# Shaping a minibinder for a bacterial SUI1 domain

How does a small helical protein grip a surface that mixes long, charged side chains with exposed backbone and small nonpolar patches? That is the problem posed by this site on a bacterial SUI1 domain-containing protein, where any polar group a binder buries must give up its water. Every structure and outcome here is computed, so these are predictions of binding, not measurements.

Target sequence: MKRSSTGGLVYSTESGRMCPVCRQALAQCQCKSSAPAPAGDGVARVSRETKGRGGKSVTLVRGLALDPVALGVLGKQLRTACGSGGTVKDGVIEVQGDHCDRIIDTLTKSGHRAKRAGG

Starting binder, 92 residues: SRRESRLVDREWAFMSRLQDRMLDEGMVELAQRIVSRLDDAFDDMLERDRFDERAFRRMWDRELGRRGDRWVREMKREFERFLRRLRRIFRQ

The two are predicted to dock like this:
């Protein structure tokens, strides 16, 4: 029980229902627009595909049981680890380039189960 | 093609920066929606082999254009640079 529990700044607080991920009040939280439970068994499925007509390789990560905010954070970590661009959309993390091995390694070191899918 | 490869590189650089900045601002689901819509416009541009700058600007204006936040103004400068890069590549 502690005293700095009242000395902090962002203590709008005893309203109590702040989204722990986006840090907005739940009424204003876009994370929880009745967003569905994460789809998948929690095992990341990592595959390589080509993106669009440019023919560039992309590494896709699917099947994580994470909400959209957690996927965004993880996606940033993966892009940073690979030194590549990328996005998260439709529940899939995309990282530019062929990085299946590095992404699996990074996911595993971050405490996620991961396996290569599709190739 | 080489041109498409350069265009894809520009898209990914901008989209990841936008998404990362919006994550920092707590706008994760909005970010993922905006990125998805801009990516759709980008894919349409590649399919038609034509740079439709107005489609990109309409997407930006609809989702972010009425916000007065400082980070939005900063990202608008990045967005304008992105559009200039696309335009230049399409002329080559």
């Amino acid at each position: 029980m502690k005293r700095s529990s009242t000395g902090g700044l962002v203590y709008s607080t005893e309203s109590g229902r702040m989204c722990p991920v986006c840090r907005q009040a739940l009424a204003q939280c876009q994370c929880k627009s009745s967003a569905p439970a994460p789809a998948g068994d929690g095992v990341a499925r990592v595959s390589r595909e080509t993106k669009g007509r440019g023919g560039k390789s992309v590494t896709l990560v699917r099947g994580l049981a994470l909400d959209p905010v957690a996927l965004g954070v993880l996606g940033k970590q993966l892009r940073t680890a690979c030194g590549s661009g990328g996005t998260v959309k439709d529940g899939v993390i995309e990282v530019q380039g062929d990085h299946c091995d590095r992404i699996i390694d990074t996911l595993t070191k971050s405490g996620h189960r991961a396996k290569r899918a599709g190739g | 093609s080489r041109r498409e490869s350069r265009l894809v590189d520009r898209e990914w650089a901008f989209m990841s920066r936008l998404q990362d900045r919006m994550l920092d601002e707590g706008m994760v689901e909005l970010a993922q929606r905006i990125v998805s819509r801009l990516d759709d416009a980008f894919d349409d541009m590649l399919e038609r082999d034509r740079f439709d700058e107005r489609a990109f600007r309409r997407m930006w204006d609809r989702e972010l254009g009425r916000r007065g936040d400082r980070w939005v103004r900063e990202m608008k400068r990045e967005f304008e640079r992105f559009l200039r890069r696309l335009r230049r590549i399409f002329r080559q």

Each candidate makes one substitution in the binder and is compared with the running best, initially the starting design.

## The first helix and the target's strand

What happens when binder Ser16 changes to Thr?

Prediction: The modelled interaction gets stronger, and Thr16 is carried forward. Serine only grazes the target. Threonine rests against target Gly85 and forms hydrogen bonds with the Gly86 backbone and with Gln96. Its extra methyl group may fill space beside the glycines while steadying the hydroxyl, though neighbouring contacts also rearrange.

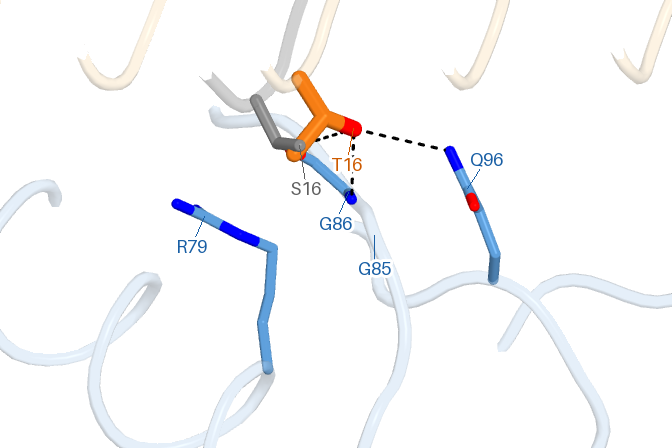
Ser16 to Thr near target Arg79, Gly85, Gly86 and Gln96, with the old side chain gray, the new one orange and target residues blue. The close-ups each come from a single predicted structure, whose polar contacts are dashed; the discussion ignores those that don't recur across predictions.

What about binder Gln19 to Asn?

Prediction: This is expected to hurt badly. Glutamine lies against target Thr87 and hydrogen-bonds to the Val88 backbone. Asparagine has the same amide on a shorter arm, which may not reach that strand. No reliable bound arrangement emerges, so this remains an inference.

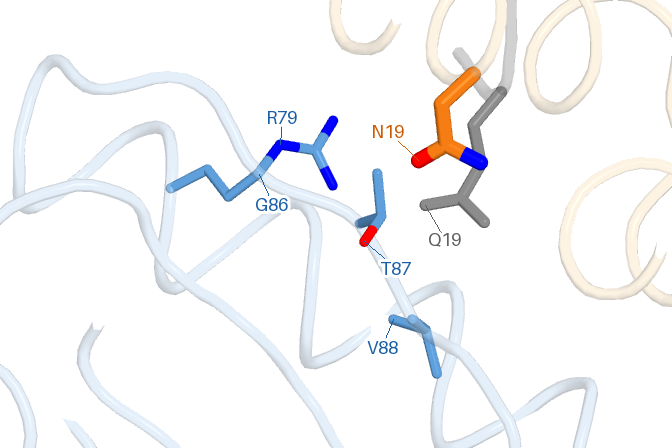
Gln19 to Asn, with target Gly86, Thr87 and Val88.

## Along the two helices

How does binder Glu29 to Val fare?

Prediction: It is expected to help, and Val29 joins the running best. Glutamate, on the second helix, touches target Pro68 without forming a salt bridge. Valine keeps that contact and adds Cys22. A nonpolar side chain probably suits these neighbours better than a charge that is costly to strip of water.

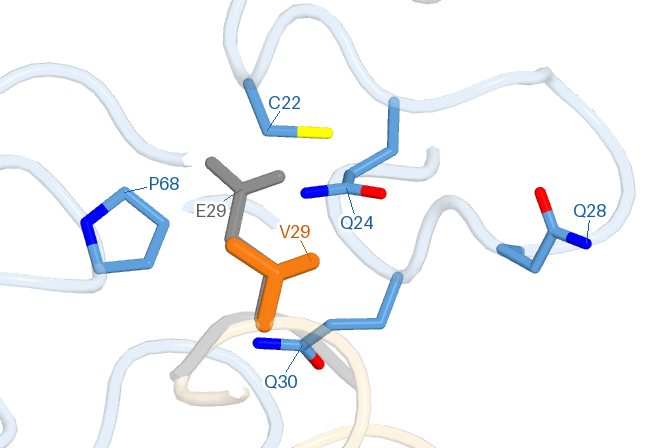
Glu29 to Val near target Cys22, Gln30 and Pro68, with the old binder overlaid on the new pose.

What follows from binder Trp12 to Arg?

Prediction: The modelled interaction becomes much weaker. Tryptophan, on the first helix, lies against target Lys51, Lys56 and Gln96, and its backbone hydrogen-bonds to Gln96. Arginine retains only side-by-side contact with Gln96. Losing the broad ring probably matters, and a positive charge among lysines may add to the cost.

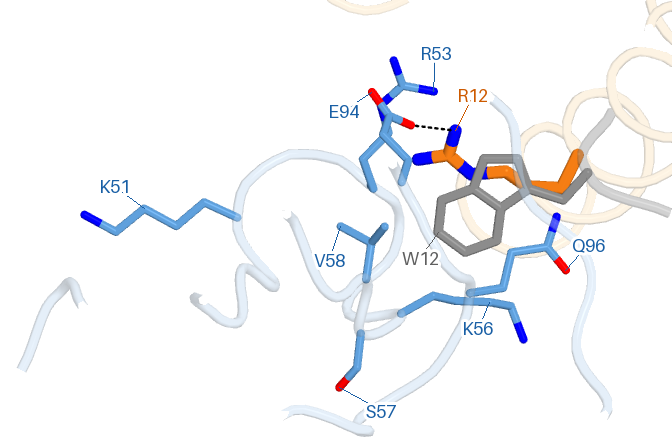
Trp12 to Arg, with target Lys51, Lys56 and Gln96.

And if binder Asp39 becomes Thr?

Prediction: A large loss in binding is expected. From the second helix, aspartate forms salt bridges with target Lys51 and Lys89. Neutral threonine can make neither and merely brushes Arg53 and Lys89. This positive patch appears to need a negative partner.

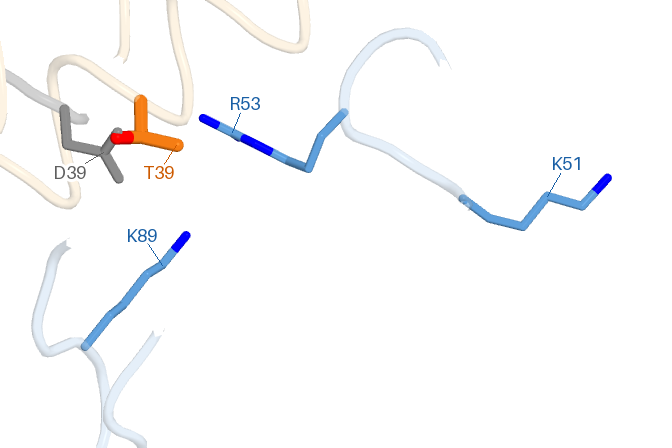
Asp39 to Thr, with target Lys51, Arg53 and Lys89.

## A binder loop and the polar contacts

What does binder Arg66 to Ile do?

Prediction: The modelled interaction weakens. Neither side chain at this loop position holds a lasting contact with the target, yet the binder shifts: its Trp12 trades target Lys56 for Val58, and its Val8 leaves Lys51. Local contacts do not explain the result, which may be an indirect effect of the loop.

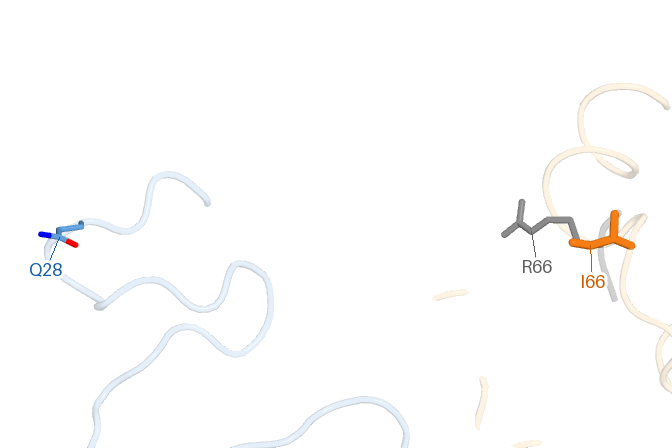
Arg66 to Ile, with target Gln28.

What is the effect of binder Asp20 to Ile?

Prediction: It is expected to hurt severely. Aspartate, on the first helix, forms a salt bridge with target Arg79, which isoleucine scarcely reaches. A hydrocarbon cannot accept hydrogen bonds from arginine, so the loss of a polar partner is the likely cause.

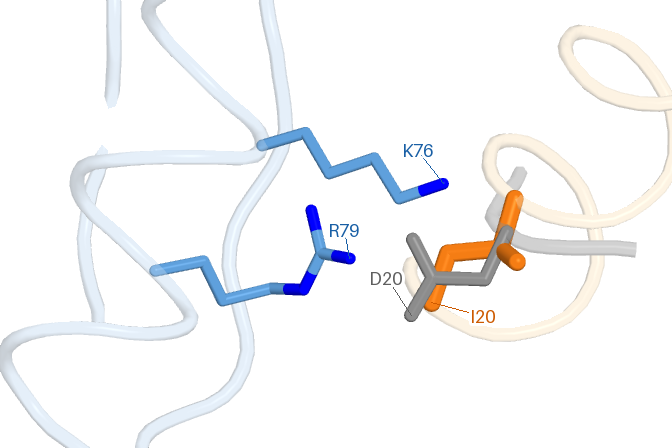
Asp20 to Ile, with target Lys76 and Arg79.

How does the interface respond to binder Ser36 to Asp?

Prediction: The modelled interaction gets far weaker. Serine, on the second helix, touches target Lys89 and hydrogen-bonds to Asp90. Aspartate still touches the lysine, but gains no salt bridge and loses the hydrogen bond. It probably replaces a useful donor with a charge that Asp90 repels.

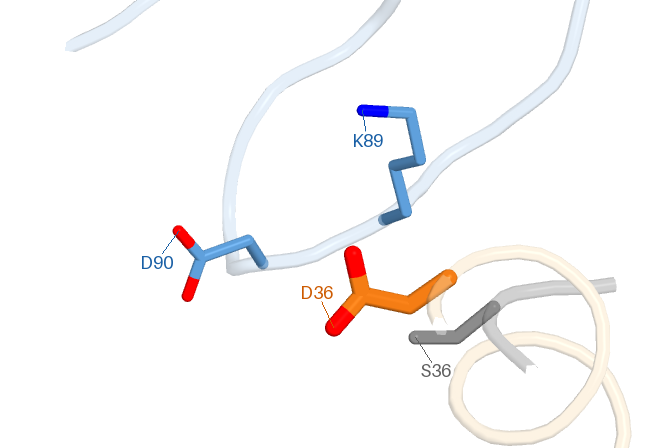
Ser36 to Asp, with target Lys89 and Asp90.

What happens with binder Gln32 to Tyr?

Prediction: This is expected to hurt. Glutamine, on the second helix, hydrogen-bonds to the backbone of target Pro68 and rests on Val88. Tyrosine keeps these contacts, leans on Pro68 and adds a hydrogen bond to the Gly72 backbone. However, binder Val29 loses Pro68, so the ring may be crowding its neighbour. Added contacts need not improve the whole.

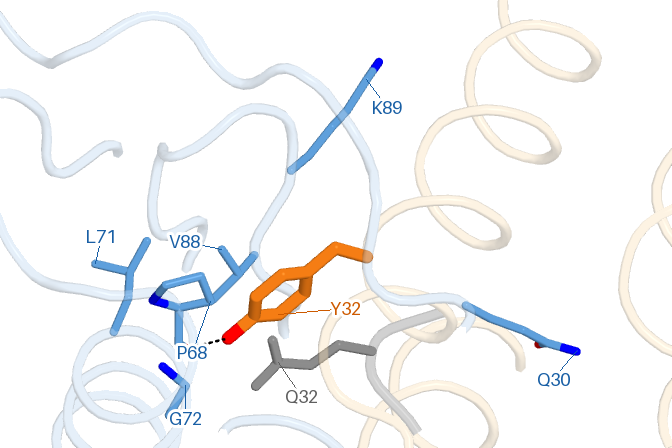
Gln32 to Tyr, with target Pro68, Gly72 and Val88.

## The first helix near target Arg53 and Glu94

What about binder Trp12 to Gln?

Prediction: The modelled interaction gets weaker. Glutamine touches target Gln96 and gains a hydrogen bond to Glu94, but gives up tryptophan's contacts with Lys51 and Lys56. Since neutral glutamine and charged arginine both fall short, the ring's broad surface seems to be what counts.

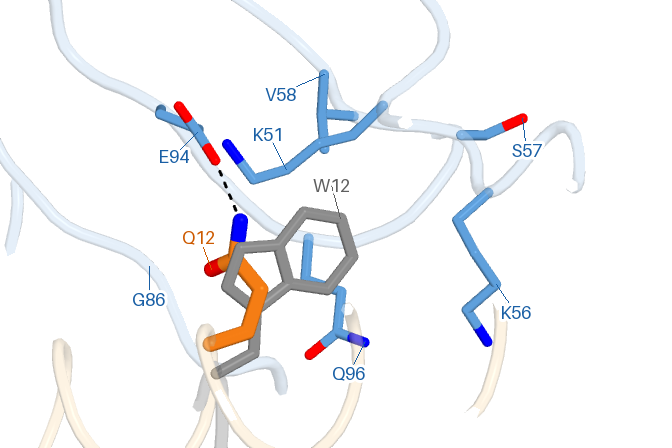
Trp12 to Gln, with target Lys51, Lys56, Glu94 and Gln96.

What comes of binder Met15 to Lys?

Prediction: It is expected to help, and Lys15 is kept. Methionine only skims target Thr87, whereas lysine settles against it, despite bringing a positive charge near target Arg53. The binder also shifts, gaining hydrogen bonds from its Ser5 to target Lys56 and its Asp9 to Gln96 while losing contacts with Lys51. The benefit may come from this repositioning as much as from lysine itself.

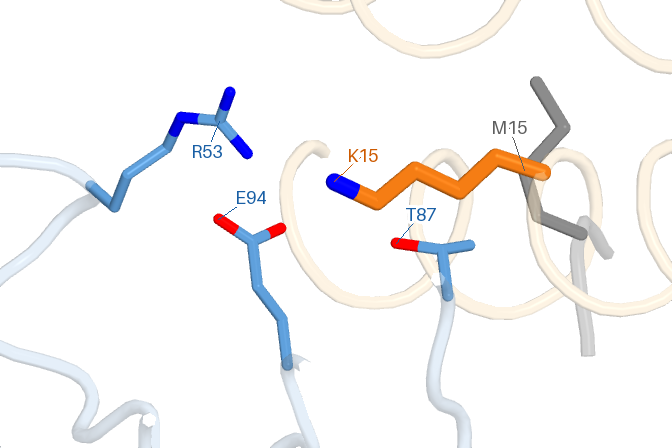
Met15 to Lys, with target Arg53, Thr87 and Glu94.

And binder Lys15 to Pro?

Prediction: Expected binding falls sharply. Lysine's contact with target Thr87 gives way to a complex that cannot be placed with confidence. Proline lacks the backbone NH that a helix needs, so it may distort the segment carrying binder Trp12, Thr16 and Gln19.

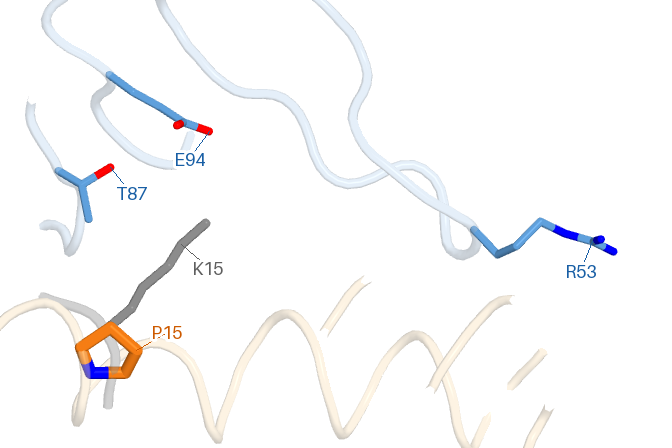
Lys15 to Pro, with target Arg53, Thr87 and Glu94.

## The second helix

What does binder Asp43 to Glu do?

Prediction: The modelled interaction is essentially unchanged, and Asp43 stays. Aspartate forms a salt bridge with target Arg53, while the longer glutamate hardly meets it. Binder Phe42 and Leu46 also lose touch with Arg53, suggesting that these contacts contribute little.

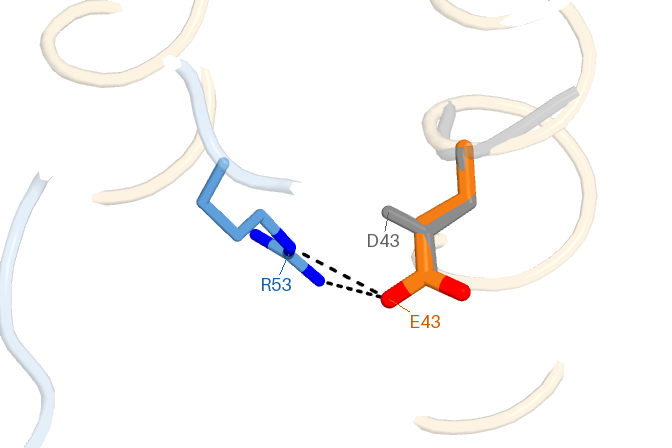
Asp43 to Glu near target Arg53, with the old binder overlaid on the new pose.

How does binder Val29 to Ile compare?

Prediction: It is expected neither to help nor to hurt, so Val29 remains. In the current pose valine touches target Cys31 and Ser33, while isoleucine touches Pro68 instead. Either branched nonpolar side chain seems adequate, without depending on one particular partner.

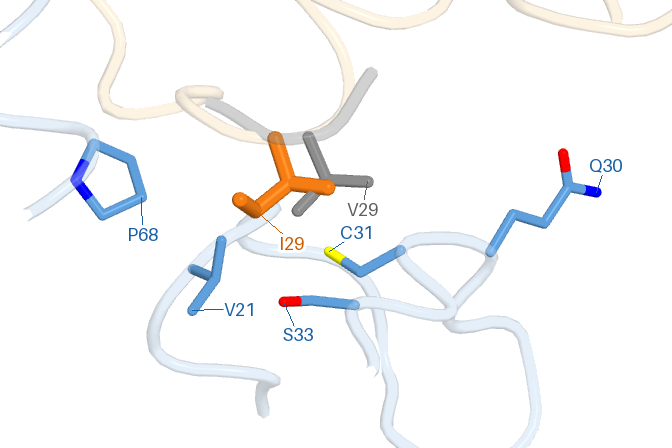
Val29 to Ile, with target Cys31, Ser33 and Pro68.

What if binder Asp43 becomes Pro?

Prediction: The modelled interaction gets much weaker. The salt bridge to target Arg53 disappears, as do distant contacts, including binder Gln32's hydrogen bond to the target Asp90 backbone. Glutamate loses the same salt bridge at no evident cost, so disruption of the helix is the likelier explanation.

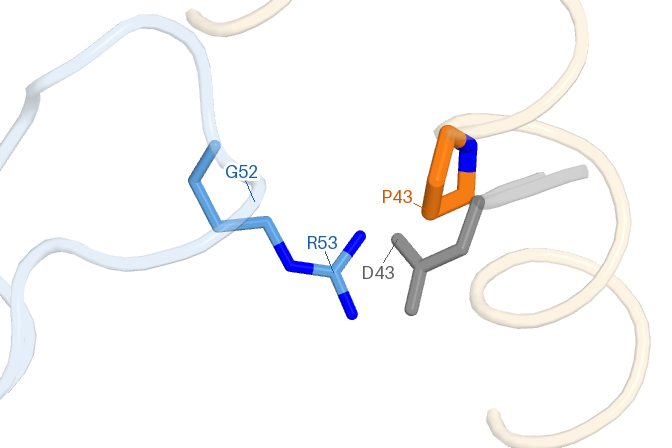
Asp43 to Pro, with target Gly52 and Arg53.

## In and around the contact with the target's helix

What is the effect of binder Asp20 to Gln?

Prediction: The modelled interaction strengthens, and Gln20 enters the running best. Aspartate now forms salt bridges with target Lys76 and Arg79. Glutamine still lies against Lys76 and hydrogen-bonds to Arg79. Taken with the isoleucine result, this suggests a need for polarity rather than charge. The longer, neutral amide may fit better or shed water more easily.

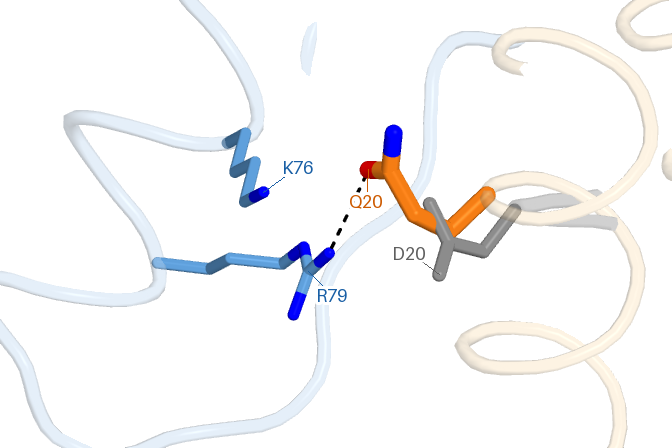
Asp20 to Gln, with target Lys76 and Arg79.

What about binder Arg33 to Ala?

Prediction: Expected binding stays about level, and Arg33 is retained. Neither residue makes a persistent target contact from this spot on the second helix. Alanine suits helices, so the substitution probably disturbs little.

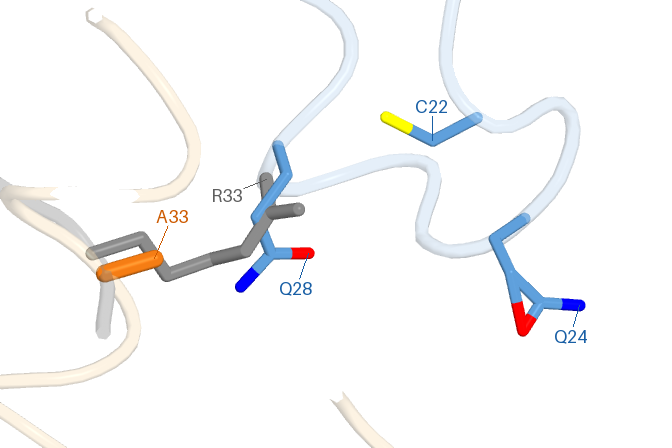
Arg33 to Ala, with target Cys22, Gln24 and Gln28.

How does binder Val28 to Met fare?

Prediction: The modelled interaction holds steady, and Val28 stays. Valine, on the second helix, sits against target Pro68 and Val69. Methionine keeps both and extends to Val88. This nonpolar patch seems to tolerate the longer side chain without rewarding it.

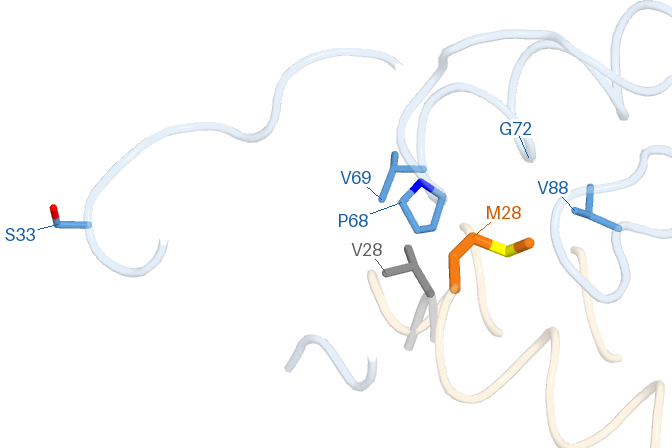
Val28 to Met, with target Pro68, Val69 and Val88.

## The design as a whole

The best design overall carries Ser16 to Thr, Glu29 to Val, Met15 to Lys and Asp20 to Gln. Its modelled interaction is far stronger than that of the starting design, and its interface is predicted with confidence.

Final binder: SRRESRLVDREWAFKTRLQQRMLDEGMVVLAQRIVSRLDDAFDDMLERDRFDERAFRRMWDRELGRRGDRWVREMKREFERFLRRLRRIFRQ

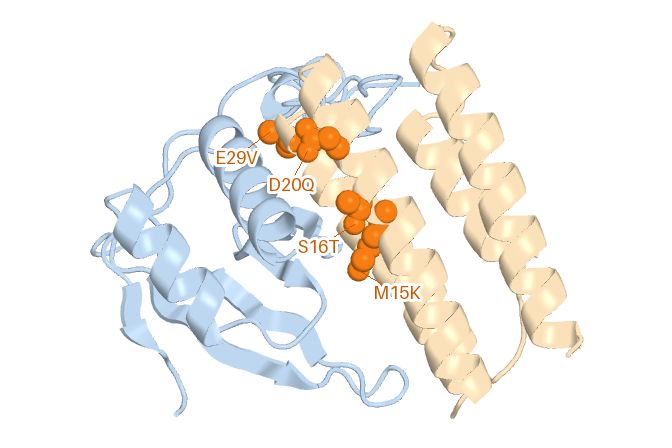
The final complex, with the target pale blue, the binder pale orange and side chains that differ from the start as orange spheres.

## What does this target want from a binder?

On the binder's first helix, the predictions favor a broad aromatic Trp12, which in the final complex covers target Val58, Gly85, Gly86, Glu94 and Gln96. They favor Thr16 and the full length of Gln19 for hydrogen bonds to the target backbone at Gly86 and Val88. Lys15 suits the spot beside target Thr87, and neutral, polar Gln20 suits Lys76 and Arg79.

On the second helix, they favor nonpolar side chains at binder positions 28 and 29, near target Pro68, with no clear gain from extra size. They also prefer glutamine to tyrosine at 32, a small uncharged serine at 36, and a negative Asp39 facing target Lys89.

The predictions argue against proline within these helices, a shortened Gln19, polar replacements for Trp12, a hydrocarbon at binder position 20 and an acid facing target Asp90. Even binder Arg66, which has no lasting target contact, is better left than changed to isoleucine.